# A minibinder against the thioesterase THEM4

Our target was acyl-coenzyme A thioesterase THEM4 from a Deltaproteobacteria bacterium: MEFISNGYCFACGEKNPHGLKMKFQVDPEKQAIQTVFTVDPTYQGWDGVVHGGIISTLLDETMANLVYHLGFNAIAASLEVRFRHPTPILQPLQITGEITEVHKKLVKAKASLKKEDGTLLATATSSFVRQGP

We began with this 75-residue minibinder: QSFEDYESDEALMELFLEQARLFAEENGIPFNLSDKDLSVAREVARAYYDQNVQGGSVESFREQVKDLAKDFLEN

The predicted pose of the binder on its target:
């Protein structure tokens, strides 16, 4: 099976009218990625707090986008998220990710979500498996 | 064969090692796999199984494991 981006990704696709439209800056030399994102109240869970599923989407896409732009031709096989503190809506969030391991068909990454003041709000790790010959 | 035959990690690794041994014999190359290689192969083979068990084909899964084995032995 071949996995193709068509612009409708819920997280970063520009064509998805209901999408988050995340934008990223990739550093290929450091195998790292960063973005700043402010969550609209539409995506809150508890009053004023970003839904955990949306936090998971933000972290997942950050790592997946990095893996994609580095050319690994890999798709996610696992995602683990740890919620450290409530994530507020309507504030700029600093999201970063980096490759932590590459071994044959396996690619691993990690990501973090922080407030502007540096407070660590959530972390994630993911494993990606390369597709095809 | 069916996906049930490969549900356990033991069965996945049996398939992987079988394919690796066949490839090594057919190409006259050493059969050298480290503990790290085996750990990674297990994780990747499980992911390939999961990708195929819901609507994929067992043949596609088996081909992915064969390609995985080749990748480990060629590099």
């Amino acid at each position: 099976m071949e996995f193709i981006s068509n612009g409708y990704c819920f997280a970063c696709g520009e064509k998805n009218p209901h999408g988050l439209k995340m934008k990223f800056q990739v550093d290929p030399e450091k195998q790292a990625i960063q973005t700043v994102f402010t969550v609209d109240p539409t995506y809150q869970g508890w009053d004023g707090v970003v839904h955990g599923g949306i936090i998971s989407t933000l972290l997942d896409e950050t790592m997946a986008n990095l893996v994609y732009h580095l050319g690994f031709n890999a798709i996610a096989a696992s995602l683990e998220v740890r919620f450290r503190h409530p994530t507020p809506i309507l504030q700029p969030l600093q999201i970063t990710g980096e490759i932590t391991e590459v071994h044959k068909k396996l690619v691993k990454a990690k990501a973090s979500l922080k407030k502007e003041d540096g407070t660590l709000l959530a972390t994630a790790t993911s494993s990606f498996v390369r597709q095809g010959p | 064969q069916s996906f049930e035959d490969y549900e356990s990690d033991e069965a996945l690794m049996e398939l992987f090692l079988e394919q690796a041994r066949l490839f090594a014999e057919e190409n006259g190359i050493p059969f050298n796999l480290s503990d790290k290689d085996l750990s990674v192969a297990r994780e990747v083979a499980r992911a390939y199984y999961d990708q195929n068990v819901q609507g994929g084909s067992v043949e596609s899964f088996r081909e992915q494991v064969k390609d995985l084995a080749k990748d480990f032995l060629e590099n």

Picture the site as a patch of strands with adjoining loops. The target offered hydrophobic side chains at Ile75, Leu106 and Val129, alongside the polar or charged Glu101, His103, Lys104, Lys105 and Lys108. The binder laid helix 3 over the strands, while helix 4 mostly met the loops.

Every structure here was computed, and every effect on binding was a model's judgment of the interface rather than a measurement. Each step made one replacement in the running best and was compared with it.

## 1. K36L

We start on helix 3 with K36L, where predicted affinity decreased sharply. The binder's Lys36 had formed a salt bridge with the target's Glu101. With leucine, the binder could no longer be placed reliably, which suggests that the charge pair helped locate the helix. Lysine stayed.

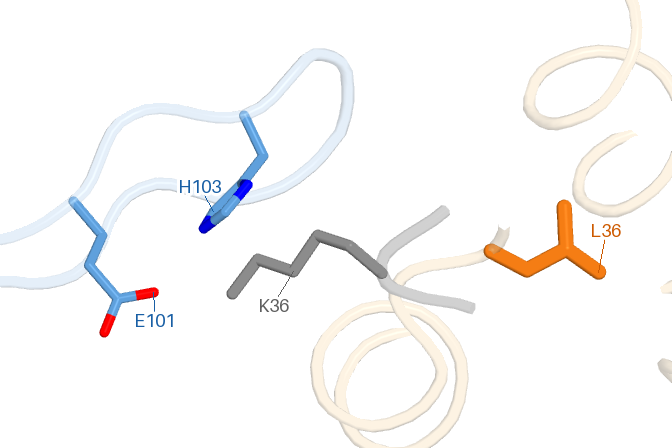
K36L, with the old side chain in gray, the new one in orange, and the target's Glu101 and His103 in blue. Each close-up shows one of several predicted models, with close polar atoms joined by dashes; a bond that most other predictions lack is treated as absent in the text.

## 2. Y48M

The predicted effect of Y48M, also on helix 3, was negative. The binder's Tyr48 had rested against the target's Val129 and hydrogen-bonded to the backbone of its Arg130. Methionine, lacking both ring and hydroxyl, found no lasting partner. The binder's Val44 and Ala47 also lost target Val129, and its Asp71 lost target Lys105. We kept tyrosine.

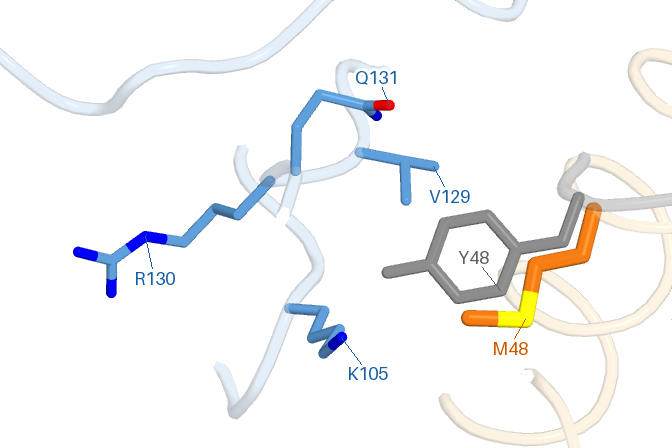
Y48M beside the target's Lys105, Val129, Arg130 and Gln131.

## 3. V44Y

V44Y brought a large decrease in predicted affinity. The binder's Val44 sat midway along helix 3, nestled among the target's Lys105, Leu106 and Val129. Tyrosine left the arrangement of the complex uncertain, perhaps because its ring could not fit that space, and it was discarded.

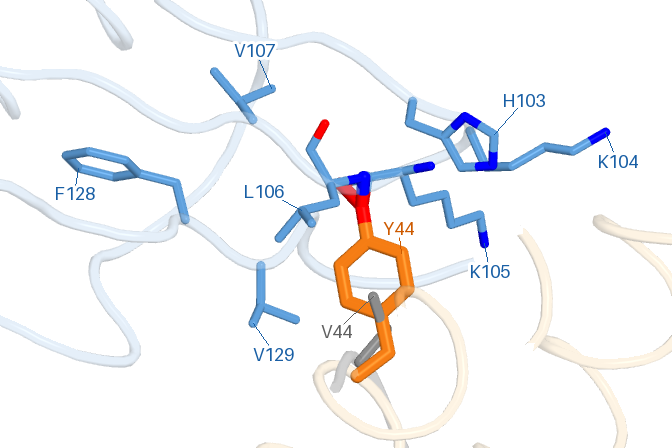
V44Y with the target's His103 through Val107, Phe128 and Val129.

## 4. V44Q

At the same position, V44Q had a strongly negative predicted effect. Valine's contacts again gave way to an unreliable placement. Glutamine is slimmer than tyrosine, but longer and more polar than valine, and probably suited those hydrocarbon surroundings poorly. Valine remained.

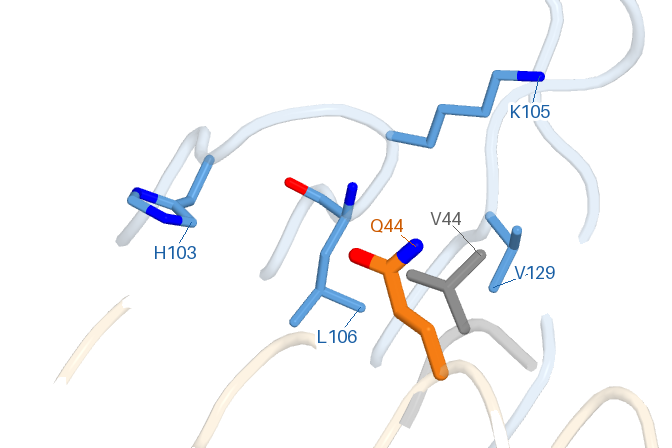
V44Q among the target's His103, Lys105, Leu106 and Val129.

## 5. D37E

With D37E, predicted affinity decreased. The binder's Asp37, on helix 3, had hydrogen-bonded to the target's His103, which glutamate only grazed. The binder also lost Tyr48's hydrogen bond, Val44's contact with target Val129 and Leu68's with target Lys105. Since the charge was unchanged, the extra length may have nudged the helix aside. We retained aspartate.

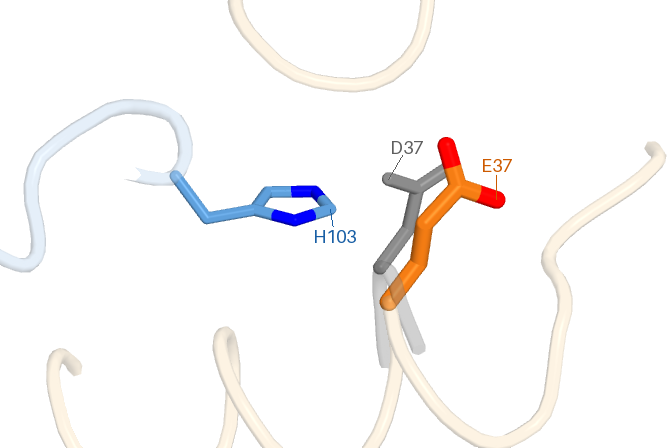
D37E next to the target's His103.

## 6. N32K

N32K left predicted affinity about level. This binder position lay in a loop, where neither asparagine nor lysine consistently reached the target, so the added charge presumably had little to act on. The starting design was still the running best.

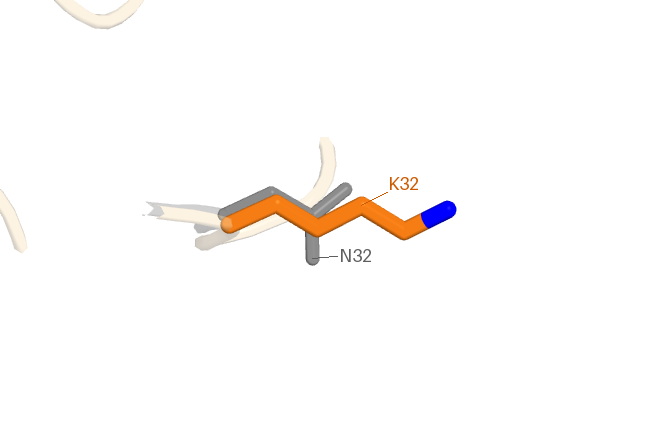
N32K, with no target residue near enough to draw.

## 7. D71S

Over on helix 4, D71S increased predicted affinity. The binder's Asp71 had leaned against the target's Lys105, whereas serine made a backbone hydrogen bond with the target's Lys104. A smaller side chain may have let the main chain approach that loop. This became the running best.

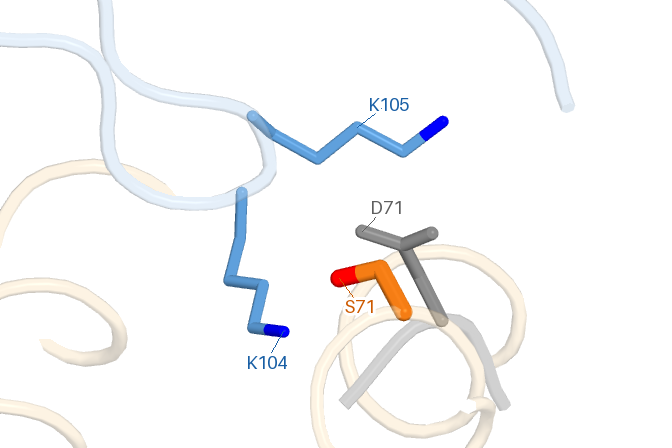
D71S with the target's Lys104 and Lys105.

## 8. D35E

The predicted effect of D35E was neutral. Although this position belonged to helix 3, neither acid held a contact with the target, which probably explains why length mattered so little here. The replacement was not carried forward.

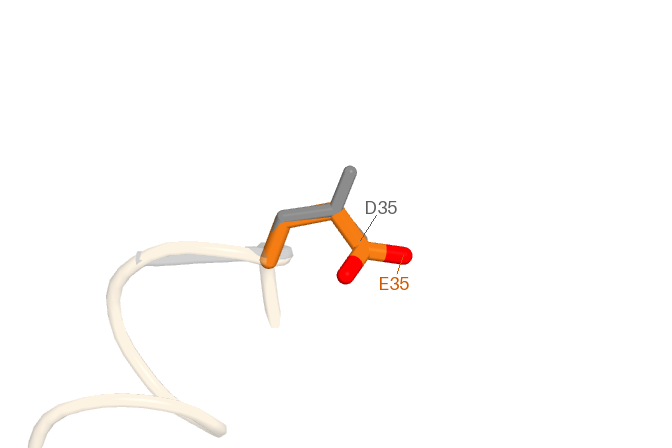
D35E, with no target residue within drawing distance.

## 9. F72L

For F72L, on helix 4, the predicted effect was positive. The binder's Phe72 had touched the target's His103 and Lys104, and leucine kept only the latter. The contacts alone did not explain the gain, though a smaller hydrophobic group may have fitted more comfortably. Leu72 joined Ser71 in the running best.

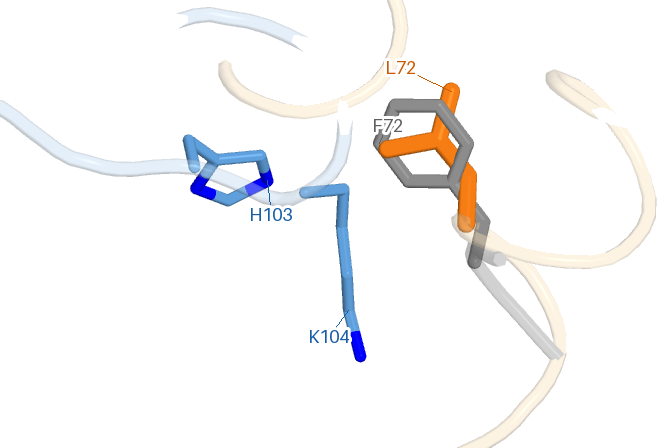
F72L beside the target's His103 and Lys104.

## 10. V44F

Back on helix 3, predicted affinity decreased steeply with V44F. Where valine had fitted among the target's Lys105, Leu106 and Val129, phenylalanine yielded no trustworthy complex. Because this ring is nonpolar, the result pointed to size and shape as a constraint in their own right. We set it aside.

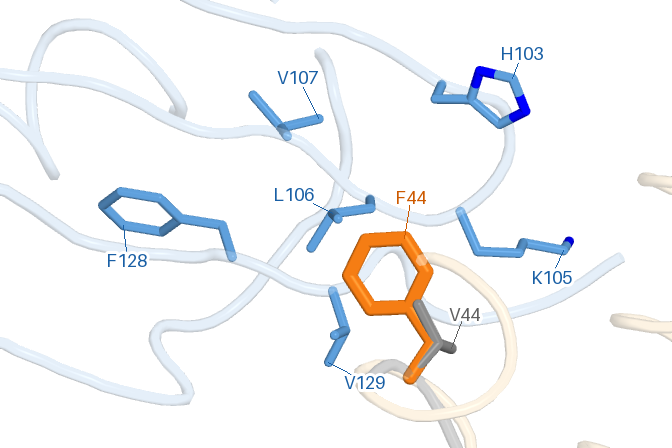
V44F laid onto the earlier design's pose, amid target residues including Lys105, Leu106, Phe128 and Val129.

## 11. V44E

Next came V44E, with a large negative predicted effect. Valine's snug seat was again replaced by an uncertain docking. The target's Lys105 was nearby, but burying a longer, charged group beside its Leu106 and Val129 was probably too costly. The running best kept valine.

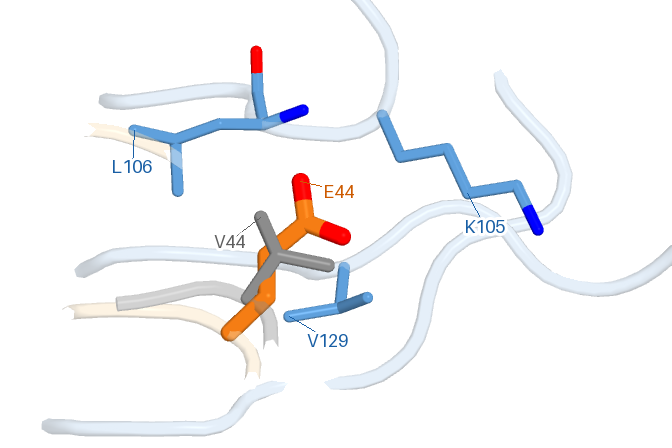
V44E among the target's Lys105, Leu106 and Val129.

## 12. S71E

S71E decreased predicted affinity greatly. By now the binder's Ser71 lay against target Lys105 as well as making its backbone hydrogen bond with target Lys104. Glutamate touched both lysines and gained a salt bridge to Lys105, but the hydrogen bond disappeared, and the binder's Val44 lost target Val129. The charge pair apparently could not repay the disturbed fit, so serine stayed.

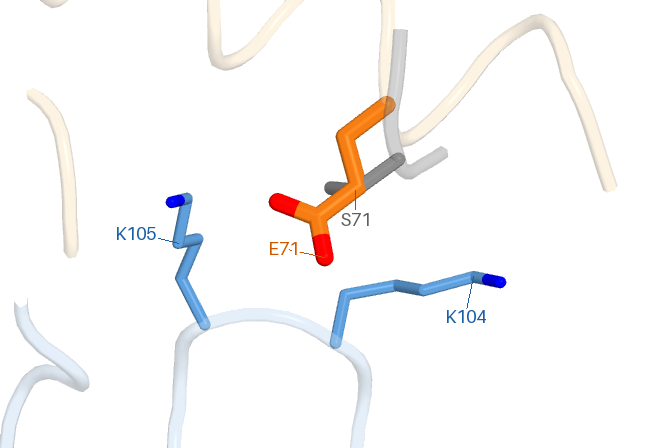
S71E with the target's Lys104 and Lys105.

## 13. Y48L

With Y48L, the predicted effect was strongly negative. Leucine merely brushed the target's Val129 and could not reproduce tyrosine's hydrogen bond to the backbone of target Arg130. The binder's Ala47 lost its Val129 contact too. As with methionine, hydrophobic character alone seemed insufficient, and tyrosine was retained.

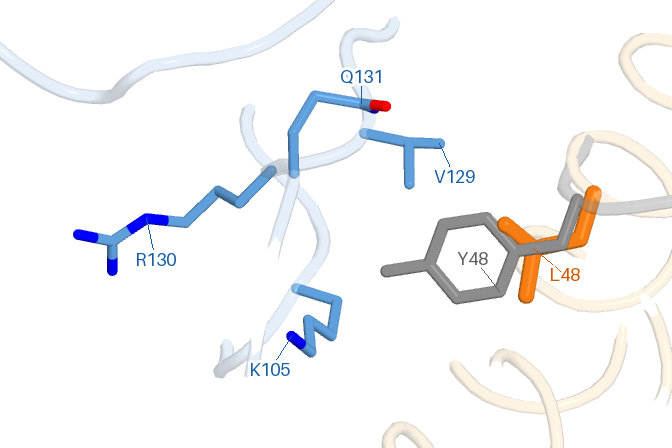
Y48L near the target's Lys105, Val129, Arg130 and Gln131.

## 14. Q51R

Further along helix 3, Q51R caused a large decrease in predicted affinity. The binder's Gln51 had rested on the target's Ile75. Arginine kept that contact and hydrogen-bonded to the target backbone at Ile75 and Ala76. However, the binder's Ala47 lost target Val129, and its Tyr48 lost the bond to target Arg130. Accommodating arginine may have displaced these neighbours. We kept glutamine.

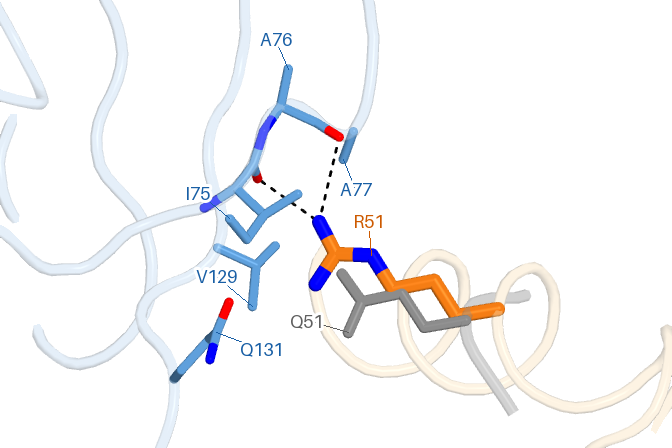
Q51R with the target's Ile75, Ala76, Ala77, Val129 and Gln131.

## 15. N75D

At the binder's C-terminus, N75D increased predicted affinity. Asparagine and aspartate both made only glancing contact with the target's Lys104, so no new contact accounted for the change. Longer-range attraction to the lysine-bearing loop was one possibility. Asp75 entered the running best.

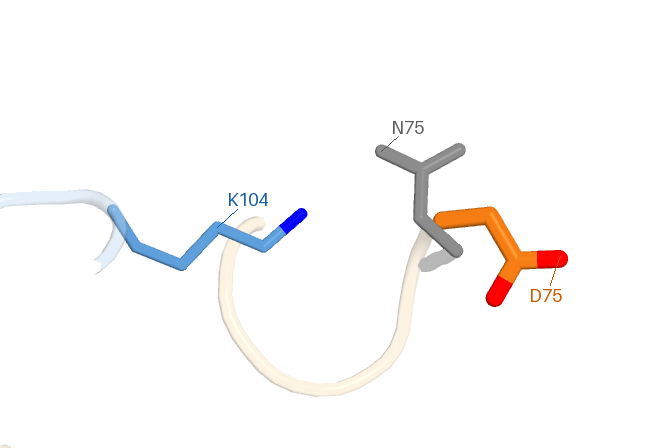
N75D near the target's Lys104.

## 16. Q51R

Q51R was tried on this updated running best, and its predicted effect was strongly negative. Here the binder's Gln51 had been hydrogen-bonding to the target's Gln131. Arginine instead engaged target Ile75 and Ala76 as before, while the binder lost Tyr48's hydrogen bond and Ser71's contact with target Lys105. Arginine's bonds thus seemed to compete with tyrosine's, and the replacement was dropped.

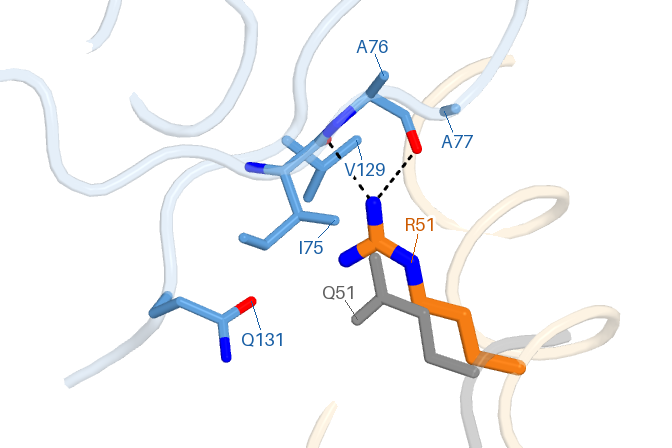
Q51R in the updated design, with the target's Ile75, Ala76, Ala77, Val129 and Gln131.

## What this target wanted

The overall best came from step 15 and carried D71S, F72L and N75D, with predicted affinity far above the start and a confidently modelled interface.

Here is its sequence: QSFEDYESDEALMELFLEQARLFAEENGIPFNLSDKDLSVAREVARAYYDQNVQGGSVESFREQVKDLAKSLLED

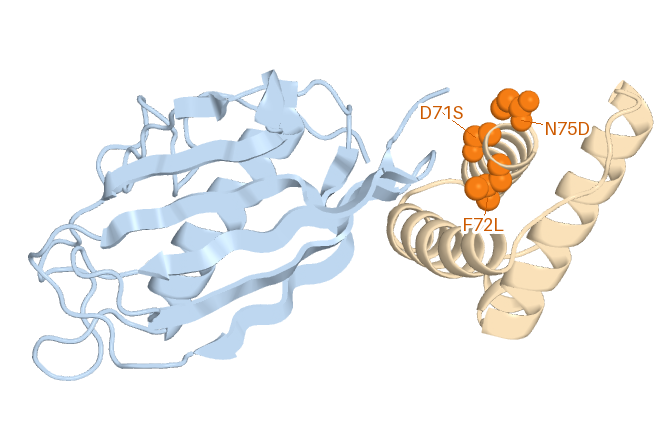
The whole final complex, with the target in pale blue, the binder in pale orange, and side chains that differ from the start as orange spheres.

So what should we take away? The predictions favored leaving the contact face of the binder's helix 3 intact. That meant a compact, hydrophobic Val44, the ring and hydroxyl of Tyr48, a positive Lys36 facing target Glu101, a short Asp37 facing target His103, and glutamine over arginine at 51. The binder's Val40, Glu43, Ala47, Asp67 and Leu68 also lined the interface, but were never varied.

The predicted gains all came near the binder's C-terminus, facing the target's Lys104 loop: a small serine at 71, leucine over phenylalanine at 72, and an acid at 75.

The predictions disfavored larger side chains at binder position 44, whether polar or not, and glutamate at 37 or 71. They also disfavored new salt bridges or hydrogen bonds that came at the expense of the fit around the target's Val129 and Arg130.